A binder for this site has to cover an exposed, partly hydrophobic stretch of β-sheet while accommodating the charged loops and acidic helix residues around it. The target was a bacterial protein containing a HicB-like antitoxin domain. The structures and outcomes described here were all computed, with no assay behind any of them.

Target sequence: MRYPALIDGKRGAYGVAFPDLDGVVAMGATIDEALLNAEEALRDYVLEMEADGLAIAEPTPPEAVIVPKGSSLVLVPLIRLTGRTVRANLTLDEGVAAFIDEEAKRRNMTRVSFIEWMARRVAADGV

Starting minibinder, 65 residues: GIVKVPFASKVVAEALKKYFEKKGHKVELYEDPDDEEPGDDVYVVKAKDSEEIKRKIQKIVSKGQ

The predicted pose of the binder on its target:
Amino acid sequence: MRYPALIDGKRGAYGVAFPDLDGVVAMGATIDEALLNAEEALRDYVLEMEADGLAIAEPTPPEAVIVPKGSSLVLVPLIRLTGRTVRANLTLDEGVAAFIDEEAKRRNMTRVSFIEWMARRVAADGV
Amino acid sequence: GIVKVPFASKVVAEALKKYFEKKGHKVELYEDPDDEEPGDDVYVVKAKDSEEIKRKIQKIVSKGQ
Repeated sequence: MRYPALIDGKRGAYGVAFPDLDGVVAMGATIDEALLNAEEALRDYVLEMEADGLAIAEPTPPEAVIVPKGSSLVLVPLIRLTGRTVRANLTLDEGVAAFIDEEAKRRNMTRVSFIEWMARRVAADGV
Repeated sequence: GIVKVPFASKVVAEALKKYFEKKGHKVELYEDPDDEEPGDDVYVVKAKDSEEIKRKIQKIVSKGQ
């Protein structure tokens, strides 16, 4: 599920706001940072609303969103991070597993963190 | 008093104005093209000082560094 968001900014100071979700905003020094912070803000908002038993507005279709001059439309994925882990057993092609481990090491990440990062990347990029 | 919060983002400033107005605060939003830091757009939210507003703004600013 993805929510439309508006992003604007000047000279490395970007802000993101969700037209469907009151008071849900994020900022970042780069576009990537602002979008990652927007994902977290969206997740935190959903957790808070669900904890309070409140309904969450459905996302407006992107083509129906009014985009003010000076801003751009982006789609922000909702990934529900529970803070709980589950055990997963994976059987992977040997070359794929080696690539995952080498990329995780190169990025100073654990295997698990890199797999979770890839999932967030796919959700954000829509691939 | 009035809380002045400089934002570099118009979409954020407008979202917060709408949010605080729904909560019963009086909020002014304005763009200051002649601010003391040329080249930076600053959107100022003027609202009655309250702990709710301060907490919301601190959360946003700490995330944006």

At the start, the binder covered target Leu6, Ala17, Val25 and Met27 with Phe7 from its first strand, Val11 and Val12 from its first helix, and Ile60 from its second. Binder Ser9 and the backbone just after it hydrogen-bonded to target Asp8, while binder Tyr19 and Lys22 met the loop around target Asp22. Each round made one or more replacements in the best design so far, and these were carried forward only if the variant ranked higher.

Round 1 put aspartate in place of Ser9, in a binder loop, and was predicted to be neutral. The serine's hydrogen bond to target Asp8 gave way to two negative charges close together. However, the aspartate also lay against target Tyr14 and Gly15 and bonded to the latter's backbone, which may have compensated. Serine stayed.

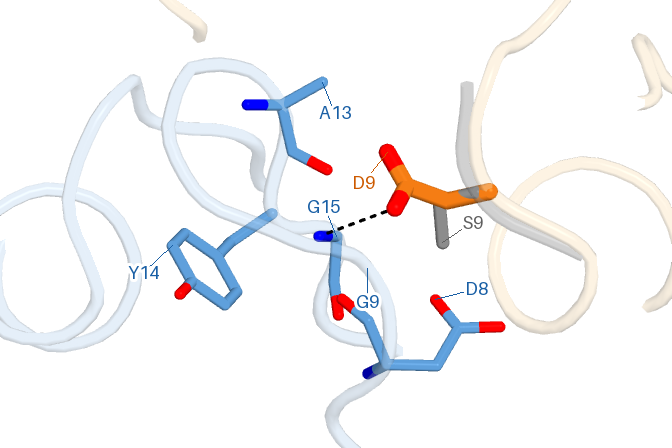
Aspartate (orange) in place of Ser9 (gray), with target residues including Asp8, Tyr14 and Gly15 in blue. These views use one predicted model apiece and draw its polar contacts as dashes; only those that persist from model to model count as bonds in the text.

Round 2 combined histidine in place of Lys10, phenylalanine in place of Val11 and serine in place of Asp40, and predicted binding was weaker. Binder residues 10 and 11 had held target Asp8 through their backbone, while Asp40, in a loop, only grazed the target's own Lys10. The variant could not be placed reliably on the target, so no single replacement could be blamed.

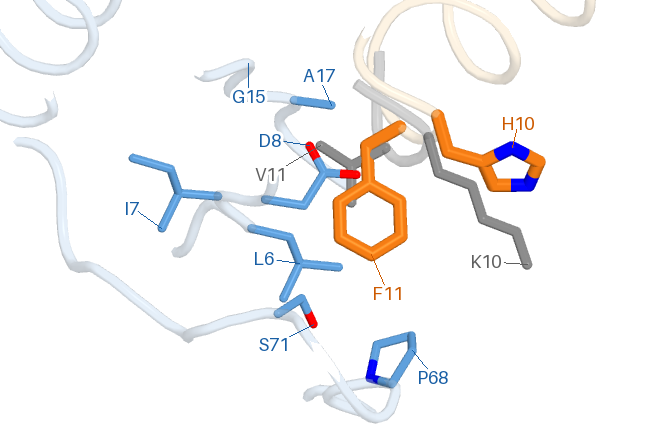
Phenylalanine in place of Val11 and histidine in place of Lys10, with target Leu6, Asp8 and Ala17.

With asparagine in place of Ser9, tryptophan in place of Ala15 and valine in place of Ile60, round 3 ranked lower. Its bound arrangement was also too uncertain to interpret. Ala15, in the first helix, had just reached target Ala17 and Val25, so tryptophan may have crowded that spot, but the other replacements also altered interface residues.

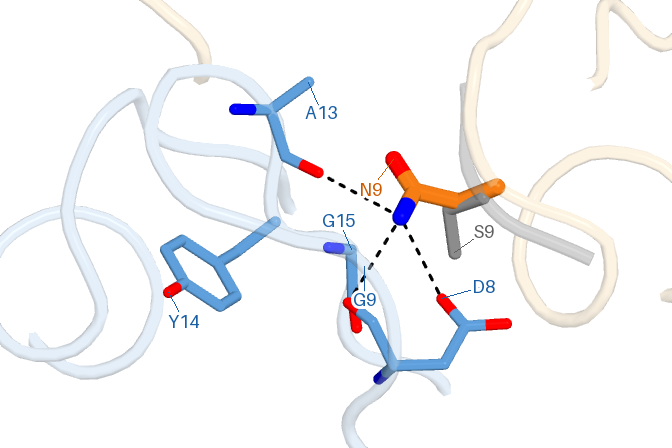
Asparagine in place of Ser9, with target Asp8, Tyr14 and Gly15.

Round 4 brought histidine in place of Tyr19 and glutamate in place of Asp49, and it ranked higher. Histidine kept the tyrosine's packing against target Asp22 and Gly23 and added a hydrogen bond to Asp22, a natural partner for a ring NH. Binder loop residue 49 had no lasting target contact in either form, making histidine the likelier, though unproven, cause. Both replacements were kept.

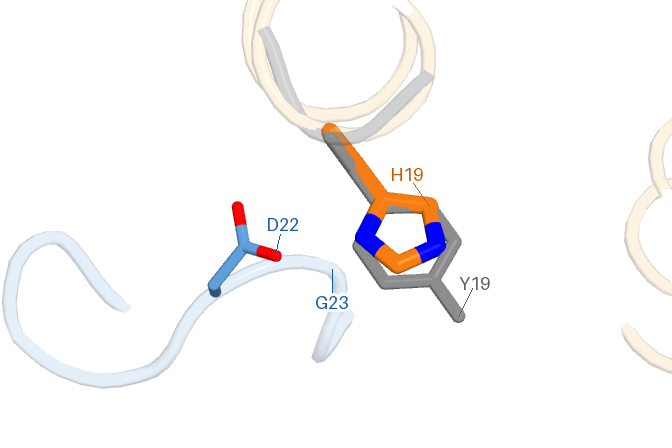
Histidine in place of Tyr19, beside target Asp22 and Gly23.

Asparagine in place of Ala15 and isoleucine in place of Val61, in round 5, were predicted to be tolerated. The asparagine rested on target Ala17 and Val25 and hydrogen-bonded to the target backbone at Phe18 and Gly23, while the isoleucine made no consistent contact. Binder His19 lost its bond to target Asp22 and binder Ile60 left target Met27, perhaps cancelling the gains. Neither replacement was retained.

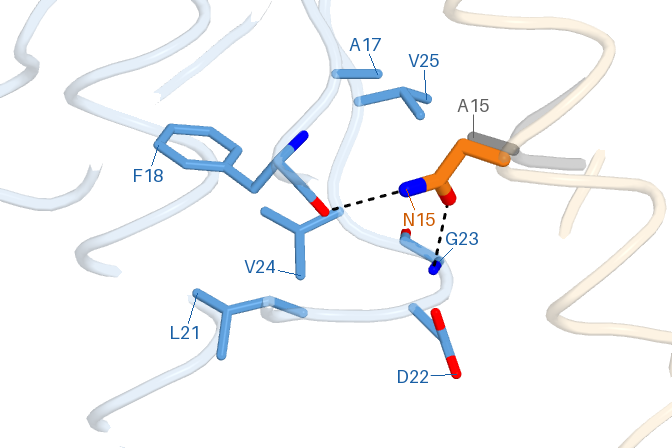
Asparagine in place of Ala15, with target Ala17, Phe18, Gly23 and Val25.

In round 6, tryptophan in place of Val12 made predicted binding far weaker. Both side chains sat against target Gly15 and Val25, so the contacts did little to explain the drop. The neighboring binder Val11 shifted from target Val16 to Ile7, hinting that the large, rigid ring disturbed how the helix lay on the sheet.

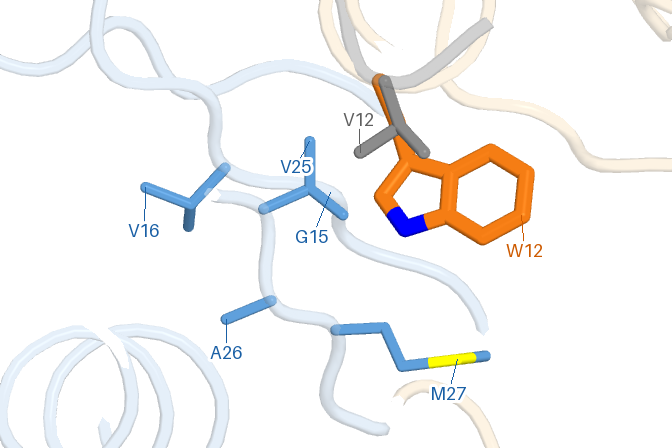
Tryptophan in place of Val12, with target Gly15, Val25 and Met27.

Round 7 tried methionine in place of Val12, which was predicted to be harmless. It kept the valine's partners and extended to target Met27, although binder Phe7 lost its own contact there. A flexible hydrophobic chain could probably adapt to this space more easily than tryptophan. With no net gain, valine remained.

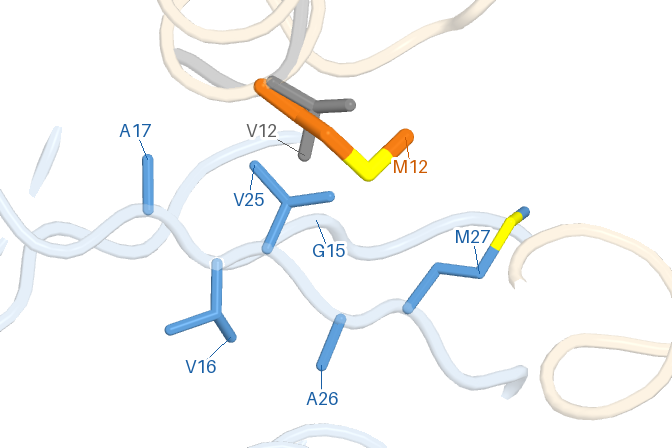
Methionine in place of Val12, with target Gly15, Ala17, Val25 and Met27.

Lysine in place of Val11 left the ranking about level in round 8. Packing against target Val16 and Ala17 disappeared, but the lysine still touched target Leu6 and Asp8, reached Ser71 and preserved the backbone hydrogen bond to Asp8. Its long aliphatic stem plausibly did part of the valine's job. It was not adopted.

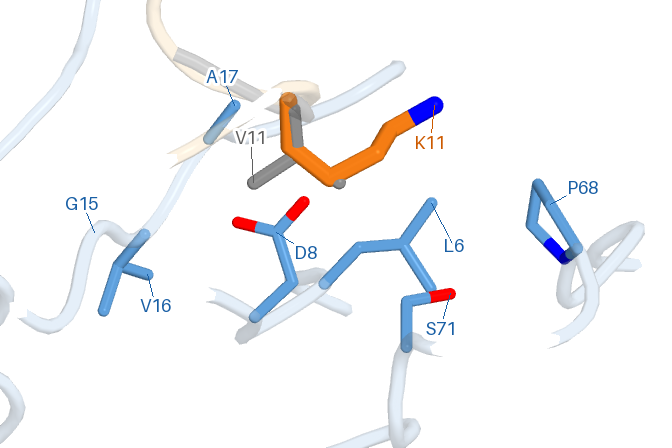
Lysine in place of Val11, with target Leu6, Asp8 and Ser71.

Round 9, tryptophan in place of Phe7, was predicted to be deleterious. Either ring leaned on target Met27, whose sulfur-containing side chain pairs well with aromatics. Binder Ser9 lost its packing against target Gly15, however, suggesting that the larger ring nudged the adjoining binder loop.

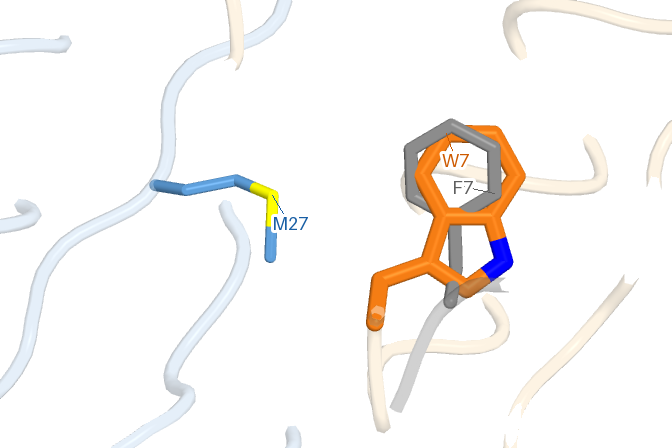
Tryptophan in place of Phe7, next to target Met27.

Round 10 placed lysine in place of Arg55, in the second helix, and predicted binding was essentially unchanged. Neither side chain engaged the target persistently, and the positive charge was conserved. Arginine stayed.

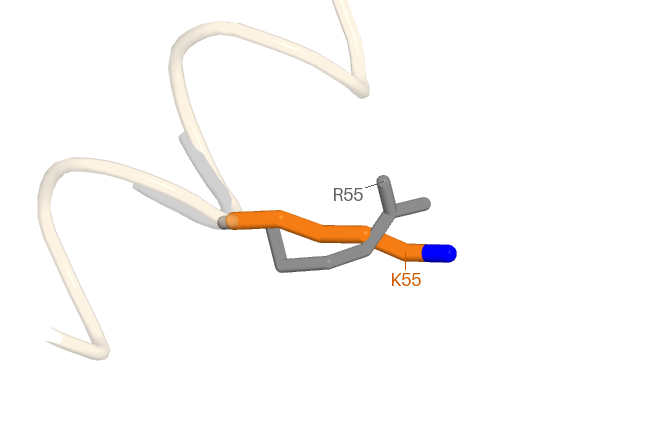
Lysine in place of Arg55, with no target residue near enough to show.

Isoleucine in place of Asp41, in the third strand, was predicted to be beneficial in round 11. Neither residue made a stable contact with the target, but a salt bridge appeared between binder Asp34 and target Lys10. The effect was presumably indirect: isoleucine favors strands and may have helped position the preceding acidic loop. This variant became the best design so far.

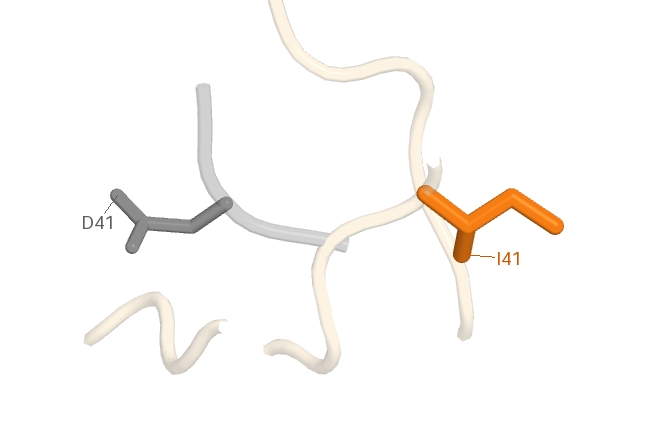
Isoleucine in place of Asp41, with the earlier binder overlaid on the new pose and no target residue within range.

Round 12 combined leucine in place of Val12, tyrosine in place of His19 and tyrosine in place of Gly64, and ranked about the same. Leucine added contact with target Met27, and Tyr64, at the end of the binder's second helix, covered target Ala26, Met27 and Asn37. Against that, hydrogen bonds to target Asp22 and Asn37 were lost. Gains and losses may have balanced, and none of the three was kept.

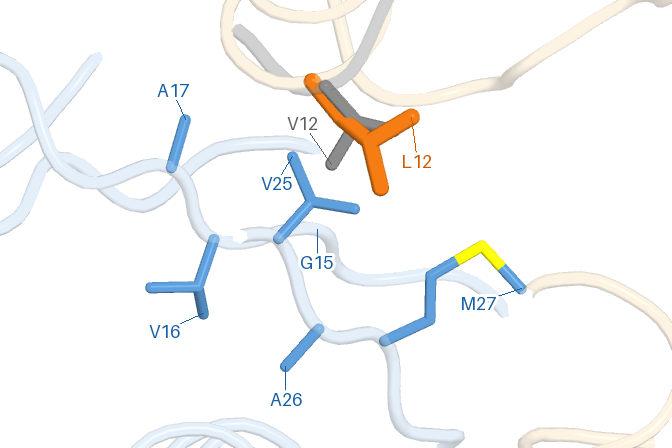
Leucine in place of Val12, with target Gly15, Val25 and Met27.

In round 13, threonine in place of Ser9 was predicted to be harmful. The hydrogen bond to target Asp8 survived and packing extended to target Tyr14, but binder Asp34 lost its salt bridge and binder Ile60 came away from target Met27. Since aspartate had been tolerated here, the trouble may have been threonine's branching next to the backbone.

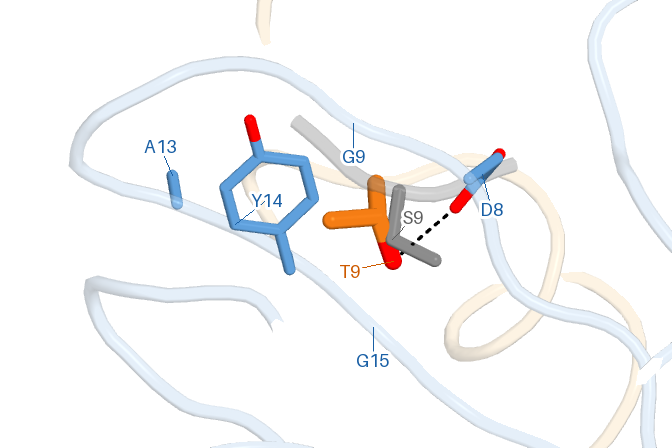
Threonine in place of Ser9, with target Asp8, Tyr14 and Gly15.

Round 14 paired asparagine in place of Phe7 with threonine in place of Lys56, and ranked far lower. The asparagine touched target Ala13 instead of Met27, and the shorter threonine lost the lysine's hydrogen bond to the backbone of target Gly23. Binder Asp34's salt bridge went too. Either replacement, or both, could have been responsible.

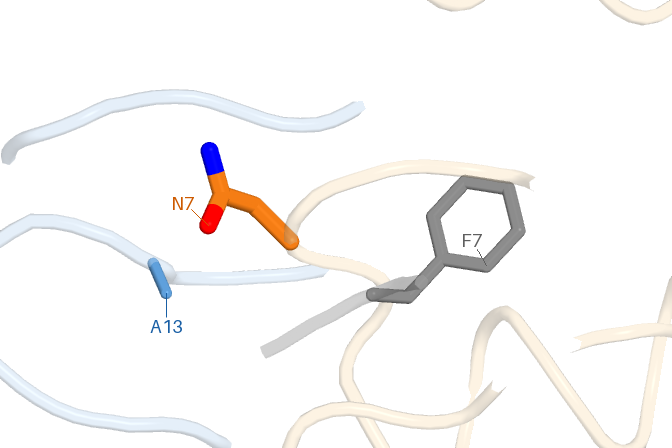
Asparagine in place of Phe7 near target Ala13, with the earlier binder overlaid on the new pose.

Glutamate in place of Phe7 and leucine in place of Asp40, in round 15, were predicted to be severely damaging. Glutamate only brushed target Met27. Leucine lay against target Lys10 but could not replace the salt bridge that Asp40 had by then formed with it, and the one from binder Asp34 vanished as well. Hydrophobic packing and charge pairing were lost together, so their shares could not be separated.

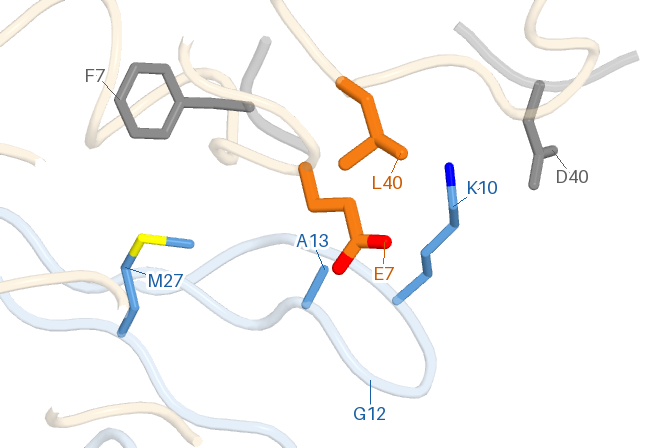
Glutamate in place of Phe7 and leucine in place of Asp40, with target Lys10, Ala13 and Met27.

Round 16 introduced asparagine in place of Lys22, proline in place of Asp35 and threonine in place of Ile60, and predicted binding was stronger. The lysine had by this stage been scarcely in contact with target Asp22, whereas asparagine hydrogen-bonded to it. Threonine retained the packing against target Val25 and Met27, and proline, with no regular target contact, may have stiffened its loop. Salt bridges from binder Lys59 and Lys63 to target Glu48 and Asp44 were lost, so the contacts only partly explained the gain. All three replacements were kept, with none individually credited.

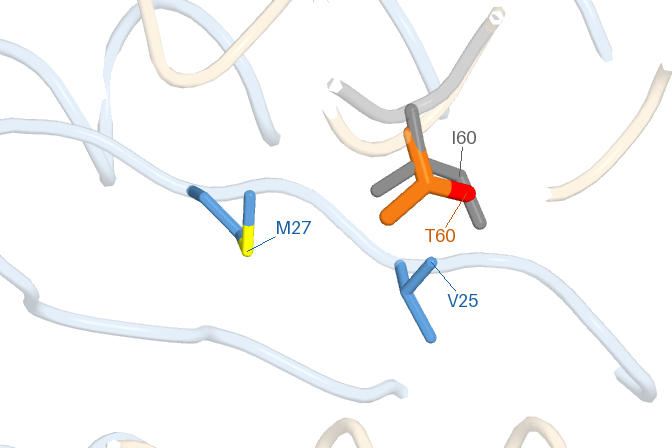
Threonine in place of Ile60, with target Val25 and Met27.

That variant was the best overall and ranked far higher than the start, carrying His19, Asn22, Pro35, Ile41, Glu49 and Thr60.

Final sequence: GIVKVPFASKVVAEALKKHFENKGHKVELYEDPDPEEPGDIVYVVKAKESEEIKRKIQKTVSKGQ

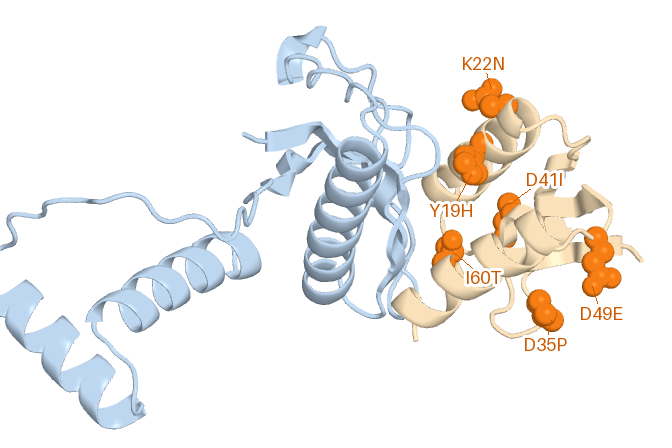
The final complex, with the target pale blue, the binder pale orange and side chains that differ from the start as orange spheres.

For this target, the predictions favored moderately sized side chains over the sheet: phenylalanine at binder position 7 against target Met27, valine or a flexible aliphatic residue at 12, and valine or lysine at 11. Isoleucine or threonine at 60 covered target Val25 and Met27. Around that patch, the best design offered Ser9 and the backbone of residues 10 and 11 to target Asp8, the hydrogen-bond donors His19 and Asn22 to target Asp22, and Lys56 to the backbone of target Gly23. Its acidic Asp34 and Asp40 paired with target Lys10, apparently supported by binder Ile41.

The predictions argued against tryptophan at binder position 7 or 12 and threonine at 9. Less certainly, because they came with other replacements, they also disfavored polar residues at 7, bulky aromatics at 11 or 15, and the removal of binder Asp40 or Lys56.